# Side-chain requirements of a minibinder against a Hint domain

The binder covered a surface of short strands and adjoining loops on its target, a Hedgehog/Intein (Hint) domain-containing protein. Exposed leucine, isoleucine and tyrosine side chains lay there beside several arginines. Every structure and binding outcome described here was computed rather than measured.

Target sequence: MEPKTVRRDGTTGGATVPARHIVTSQTLNALIAGTVVLTLEGAIPVEYLSPGDRVITRDSGTATLSAIHSRKQRMKLVAIRAGTLGNSRPDSDAVLPATQEILVRDWRAKTLFGAERALVPAERLADGEFIRVIGTREVSVVELCFDAPHILYADGLELASAVVEPVTA

Starting binder, a helical protein of 73 residues: MNLREAEELFESMSEDQQMAFRNIVLEYIDPKSGLTFDAGMDLAEEKHPGYTRTELAFIFIALEIKLEAERRQ

Computed backbone of the complex, before any changes:
Amino acid sequence: MEPKTVRRDGTTGGATVPARHIVTSQTLNALIAGTVVLTLEGAIPVEYLSPGDRVITRDSGTATLSAIHSRKQRMKLVAIRAGTLGNSRPDSDAVLPATQEILVRDWRAKTLFGAERALVPAERLADGEFIRVIGTREVSVVELCFDAPHILYADGLELASAVVEPVTA
Amino acid sequence: MNLREAEELFESMSEDQQMAFRNIVLEYIDPKSGLTFDAGMDLAEEKHPGYTRTELAFIFIALEIKLEAERRQ
């Protein structure tokens, strides 16, 4: 039996911040069109970003967007009520793909995941009230790819980025 | 926020807060240091209560650009 080998170029989900990383078999870090991403030029809806844009990251200051992939896809979605994750995060009700990894730094990190910070798929946070699975819907998703894993600011949340995979074109 | 707004916010800080922030960024850009951006930002949050992490991130980046330009002269 071969050990599970994690490649930081995106073969499995990876954290760019020292934190407990809750890995699933279906990691996809992508954003719903309309999600506002914090960049060096300001807060910009994700679908208007282009390769070369400098995105603000929690872990590295700025990171240059290497690739962007947009598509319509049926996605299981999670809704997060404004303010649920502490420090007014998110700043308004947010909707994410269920597989999108969120950096959790409030009481949930220690209580649910045993760490001061946890990088967790949105669906693993579902509590049925403030964080809810709202079903599967066709949505436009945008995948922001960098040369290394990063934590982005989007809709007031701290979210893991996608990583460029050299073997998947 | 943008870099111009970040510069204005920095200039509104007390002299002690400005010096503390500048020193963190100087340590970060020092090639002999090992200070990461994330760790530098943790220090910035500790020393600058009342500011959001994203406000401080923009200030950090603005100072980095300015201090790097001064260092190269």

Each mutant was made from, and compared with, the best design so far, termed the parent sequence.

## The patch around target Leu38 and Leu40

The first mutant carried methionine in place of binder Phe58, a helix 4 residue that rested on target Leu38, Leu40 and Ile56. The substitution was predicted to be affinity-reducing and was dropped. Methionine lost Leu40, while target Arg105 formed a salt bridge with binder Glu45 but also neared binder Arg53. In this background, altered packing and added repulsion may have outweighed the new bridge.

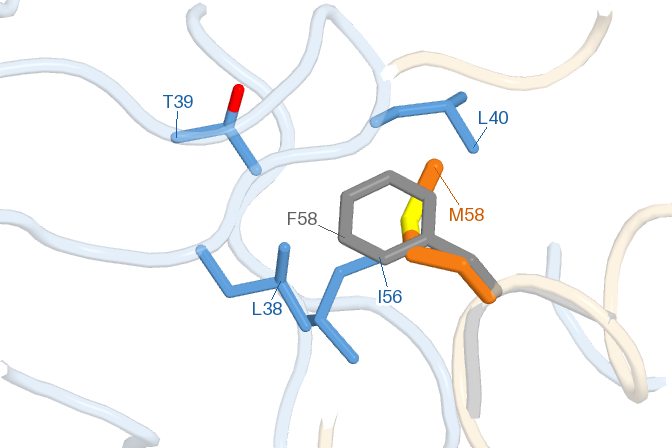
Methionine (orange) in place of binder Phe58 (gray), with the old binder laid onto the new pose and target Leu38, Thr39, Leu40 and Ile56 in blue. Only one of the repeated predictions is pictured each time, with dashes for its possible hydrogen bonds; the discussion ignores those that don't recur across predictions.

In helix 1, phenylalanine was tried in place of binder Leu3, which also touched target Leu40. This variant was predicted to bind far worse. It could not be placed confidently on the target, so no contacts explained the loss, although the ring may have been too bulky.

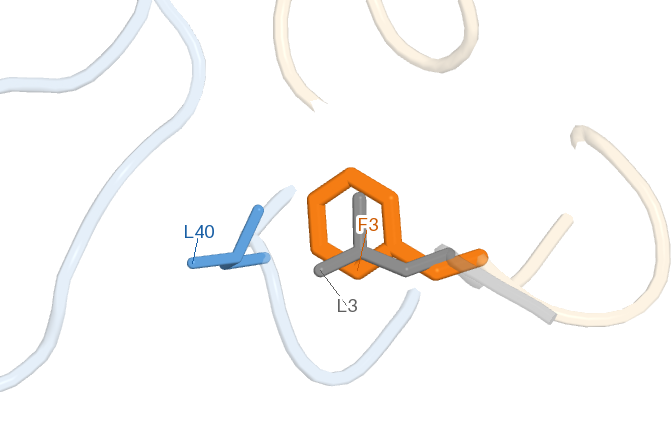
Phenylalanine in place of binder Leu3 beside target Leu40, with the mutant laid onto the earlier pose.

## The surroundings of target Arg58 and Arg117

Lysine in place of binder Asp38 reversed a charge in helix 3 that had paired with target Arg117. With this substitution, the complex was expected to be far less stable. No reliable pose emerged, but repulsion between lysine and the target's arginines was a likely cause.

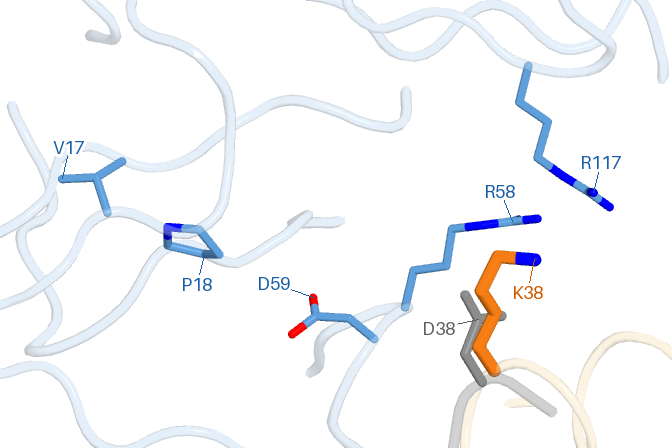
Lysine in place of binder Asp38, with target Val17, Arg58 and Arg117.

Tryptophan was introduced in place of binder Arg53, a helix 4 residue lying against the similarly charged target Arg58. With tryptophan present, the binder plausibly bound better, according to the prediction, and this mutant became the parent sequence. The indole met target Ile56, Arg58 and Tyr153. Binder Asp38 and Ile61 gained contact with target Arg58 and Leu40, respectively, although binder Thr54 left Tyr153. Exchanging a repelled charge for a broad, neutral surface probably accounted for the gain.

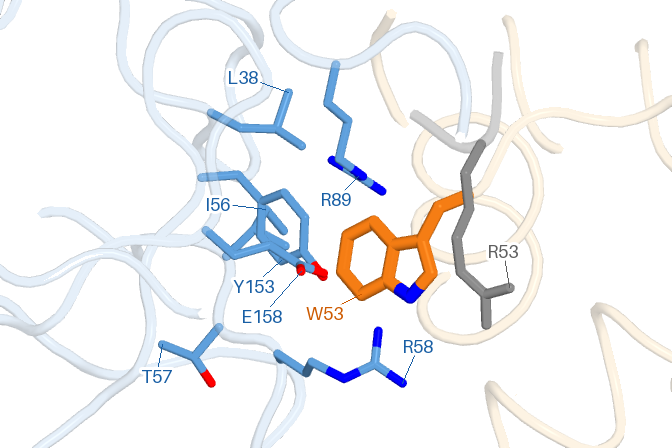
Tryptophan in place of binder Arg53, with target Ile56, Arg58 and Tyr153.

Leucine was next put in place of binder Phe37, whose ring extended from helix 3 over target Asp59, Ser60 and Gly61. The computed verdict was far worse binding, with no dependable pose. A flat ring may cover the exposed backbone around a glycine better than a branched side chain can.

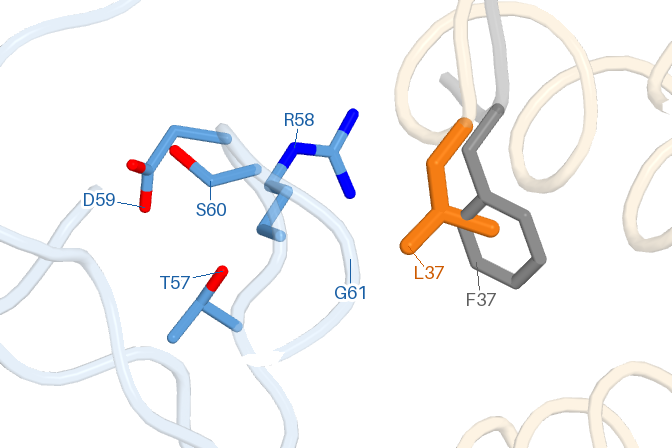
Leucine in place of binder Phe37, with target Thr57 through Gly61.

Another mutant had leucine in place of binder Asp38, which by then touched target Val17, formed salt bridges with target Arg58 and Arg117, and shared a backbone hydrogen bond with that same Arg58. Owing to this substitution, the modelled complex weakened greatly, and its geometry was uncertain. Since a neutral residue of similar size fared poorly, as lysine had, the negative charge itself appeared to matter.

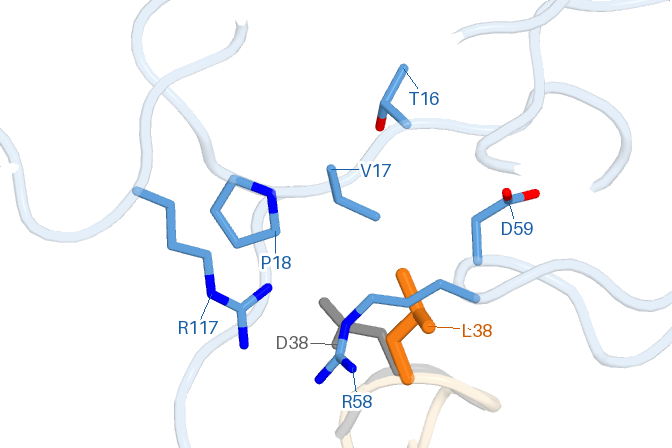
Leucine in place of binder Asp38, laid onto the earlier pose near target Val17, Arg58 and Arg117.

## The leucine patch and the segment around target Gly61

Arginine was tested in place of binder Phe58, still seated on target Leu38, Leu40 and Ile56. The prediction classed it as strongly affinity-reducing. Arginine kept Leu38 and hydrogen-bonded to the backbone of target Thr39, but lost the other two partners, and binder Ile61 also left Leu40. Neither that bond nor a new salt bridge from binder Glu45 to target Arg105 seemed to repay the cost of setting a charge on a hydrophobic patch.

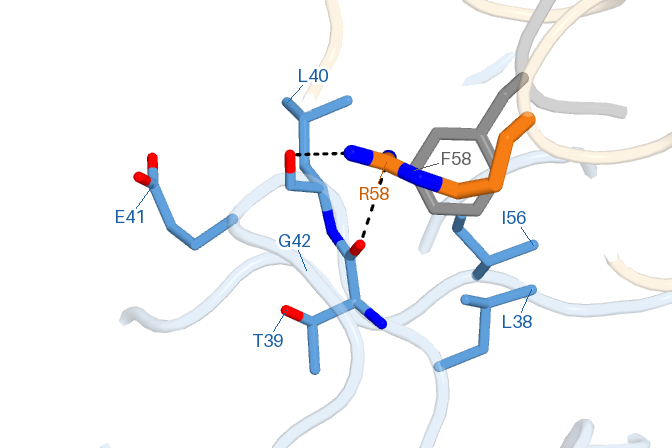
Arginine in place of binder Phe58, with target Leu38, Thr39, Leu40 and Ile56.

A triple mutant of the binder combined arginine in place of Tyr28, lysine in place of Leu35 and tryptophan in place of Phe37. Tyr28 in helix 2 had grazed target Ser60, the loop residue Leu35 had no lasting contact, and Phe37 had covered target Asp59 through Gly61. The variant was predicted to bind far worse. Positions 28 and 35 remained peripheral, while Trp37 lay on target Arg58, Ser60 and Gly61 in a shifted pose that separated binder Trp53 from that arginine. The larger ring may have displaced the binder, but its effect was not isolated.

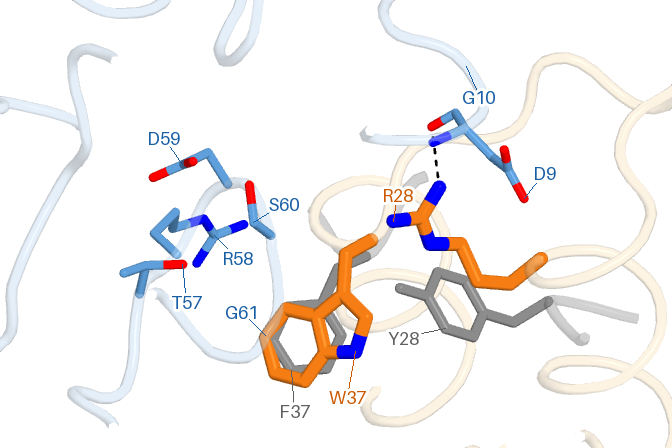
Tryptophan in place of binder Phe37 and arginine in place of binder Tyr28, with target Asp9, Gly10 and Thr57 through Gly61.

Valine in place of binder Phe37 presented a smaller side chain to the same target segment, Asp59 through Gly61. A binder acquiring it was expected to form a far less stable complex. Valine did not reach Gly61, and the binder moved, gaining polar contacts while its Trp53 lost target Ile56 and its Phe58 and Ile61 lost target Leu40. Together with the leucine result, this suggested that the phenyl ring helped to position the whole interface.

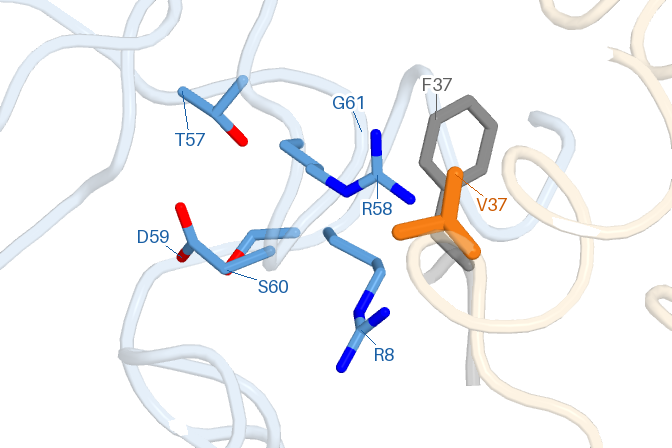
Valine in place of binder Phe37, with target Arg8 and Thr57 through Gly61.

Three binder substitutions were then combined: aspartate in place of Asn23, methionine in place of Phe58 and alanine in place of Ile61. Asn23 in helix 2 had no regular partner, whereas in helix 4 Phe58 touched target Leu38, Leu40 and Ile56, and Ile61 touched target Leu40 and Gly61. With all three present, the modelled binder plausibly bound better, and it became the parent sequence.

Asp23 stayed free of the target, Met58 kept the phenylalanine's partners, and Ala61 only brushed target Leu40 and Ile56. The pose shifted, bringing binder Phe37 onto target Thr57 and binder Asp42 into a salt bridge with target Arg105, while binder Trp53 left target Ile56 and Arg58. Methionine alone had been unfavorable in the starting design, so its effect probably depended on context. The small alanine may have let the helix resettle, but no single substitution could be credited.

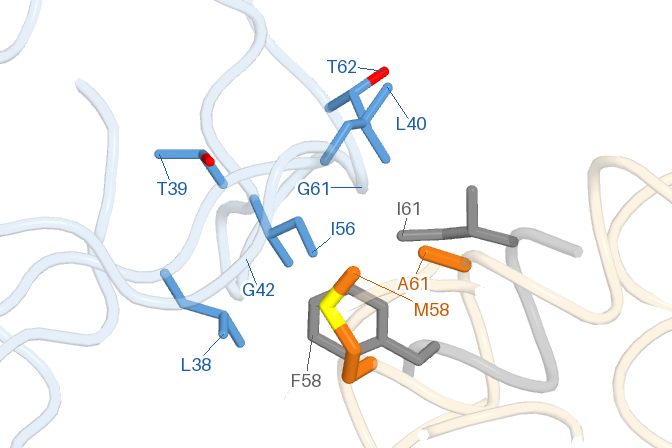
Methionine in place of binder Phe58 and alanine in place of binder Ile61, with target Leu38, Leu40, Ile56 and Gly61.

## The periphery and the face around target Tyr153

Arginine was put in place of binder Met19, a helix 2 residue without persistent target contact. The computed call was no appreciable difference, and the parent sequence was retained. Arginine likewise found no partner, which probably explained the tolerance.

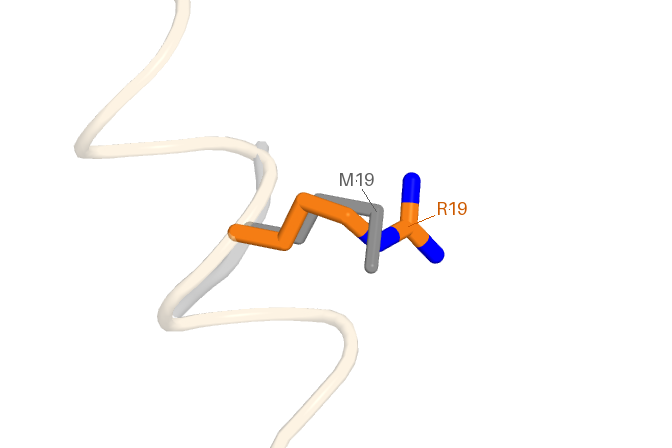
Arginine in place of binder Met19, with no target residue near enough to be drawn.

The next binder carried lysine in place of Phe37, aspartate in place of Met41 and tyrosine in place of Thr54. Phe37 had covered target Thr57, Arg58, Ser60 and Gly61, Met41 in helix 3 had grazed target Arg58 and Tyr153, and Thr54 in helix 4 had touched target Leu38. Owing to these substitutions, the predicted complex weakened greatly. Lys37 hydrogen-bonded to the Thr57 backbone, Asp41 paired with Arg58 and hydrogen-bonded to Tyr153, and Tyr54 kept Leu38. Polar groups must shed water to make such bonds, which may not have compensated for the lost phenyl ring, although the three effects could not be separated.

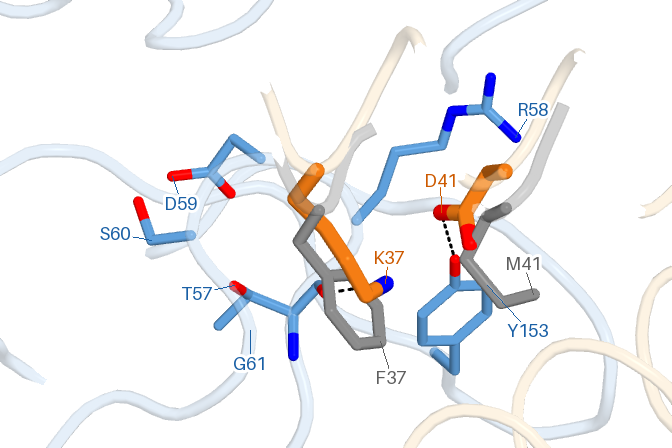
Lysine in place of binder Phe37 and aspartate in place of binder Met41, with target Thr57, Arg58, Gly61 and Tyr153.

Isoleucine was tried in place of binder Trp53, which had come to lie on target Asn87, Arg89 and Arg105. The substitution was predicted to be affinity-enhancing and was carried forward. Isoleucine nestled against target Arg89, Tyr153, Gly156, Leu157 and Glu158. New hydrogen bonds joined binder Met1 to target Ala43 through their backbones, and binder Thr54 to target Asp91. The compact hydrophobic residue apparently fitted this site better, even though binder Phe37, Asp42 and Met58 lost target Ser60, Arg105 and Leu40, respectively.

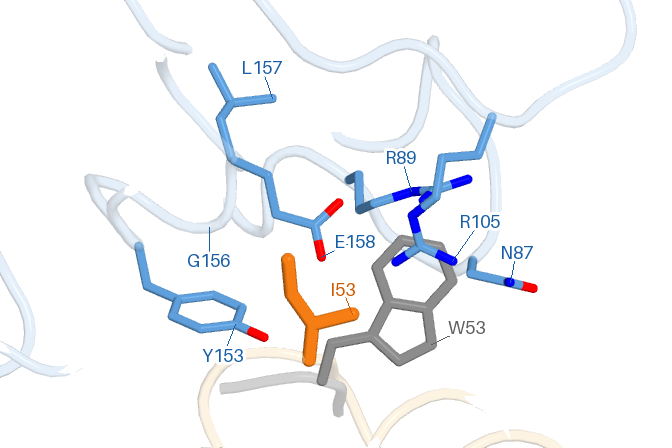
Isoleucine in place of binder Trp53, with target Arg89, Tyr153 and Gly156 through Glu158.

Aspartate was introduced in place of binder Ala57, which sat in helix 4 against target Tyr153. This variant was predicted to bind worse. Aspartate hydrogen-bonded to Tyr153 and touched target Ile56, but the pose changed, breaking the backbone hydrogen bonds from binder Met1 to target Ala43 and from binder Asp38 to target Arg58. Accommodating a carboxylate in this largely nonpolar space probably cost more than the new bond returned.

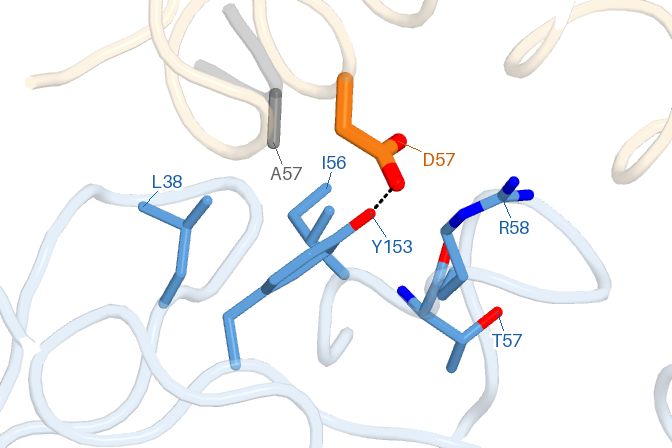
Aspartate in place of binder Ala57, with target Leu38, Ile56, Arg58 and Tyr153.

Helix 3 of the binder then received tyrosine in place of both Phe37 and Met41, and tryptophan in place of Glu45. Phe37 had contacted target Ile56 through Arg58, Gly61 and Tyr153, while Met41 had only skimmed Arg58 and Tyr153. Glu45 had bridged target Arg58 and Arg105, close to the like charge of target Glu158. The computed verdict was far worse binding. Tyr37 lay over target Arg58 through Gly61, Tyr41 met Arg58, and Trp45 touched target Asn87. Loss of the Glu45 salt bridges, along with hydrogen bonds from binder Met1, Asp38 and Thr54, offered a likely explanation without singling out one substitution.

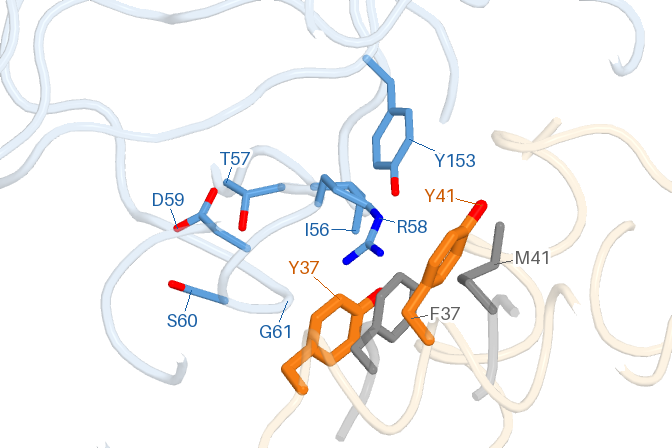
Tyrosines in place of binder Phe37 and Met41, with target Ile56 through Gly61 and Tyr153.

## The interface as a whole

The best design differed from the start by Asp23, Ile53, Met58 and Ala61. It was predicted to bind far better than the starting design, through a confidently modelled interface.

Its sequence was: MNLREAEELFESMSEDQQMAFRDIVLEYIDPKSGLTFDAGMDLAEEKHPGYTITELAMIFAALEIKLEAERRQ

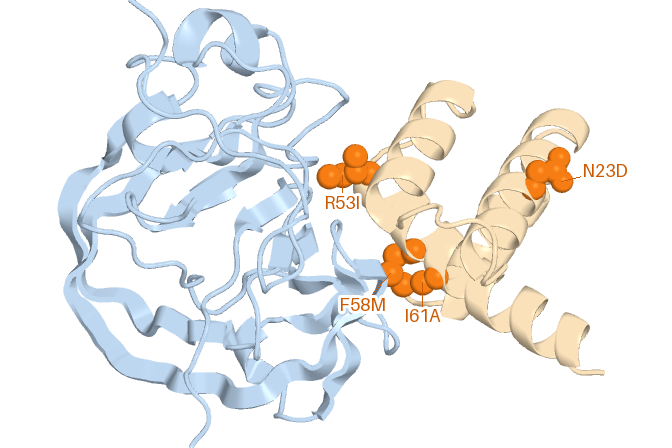
The final complex, with the target pale blue, the binder pale orange and the side chains differing from the start as orange spheres.

The predictions favored a binder whose helix 3 offered phenylalanine at position 37 to the segment around target Gly61, and acidic residues at 38, 42 and 45 to target Arg58, Arg105 and Arg117. Of these acids, only Asp38 was tested individually. On binder helix 4 they favored an uncharged, hydrophobic residue at 53, best of all isoleucine, and alanine over aspartate at 57. The target's leucine patch was suited by binder Leu3 and a nonpolar residue at 58, with methionine favored only in a design that also carried Ala61 and Asp23. The predictions argued against replacing binder Phe37, removing the charge of Asp38, putting phenylalanine at position 3, or placing charges at 53, 57 or 58, even where these brought new hydrogen bonds.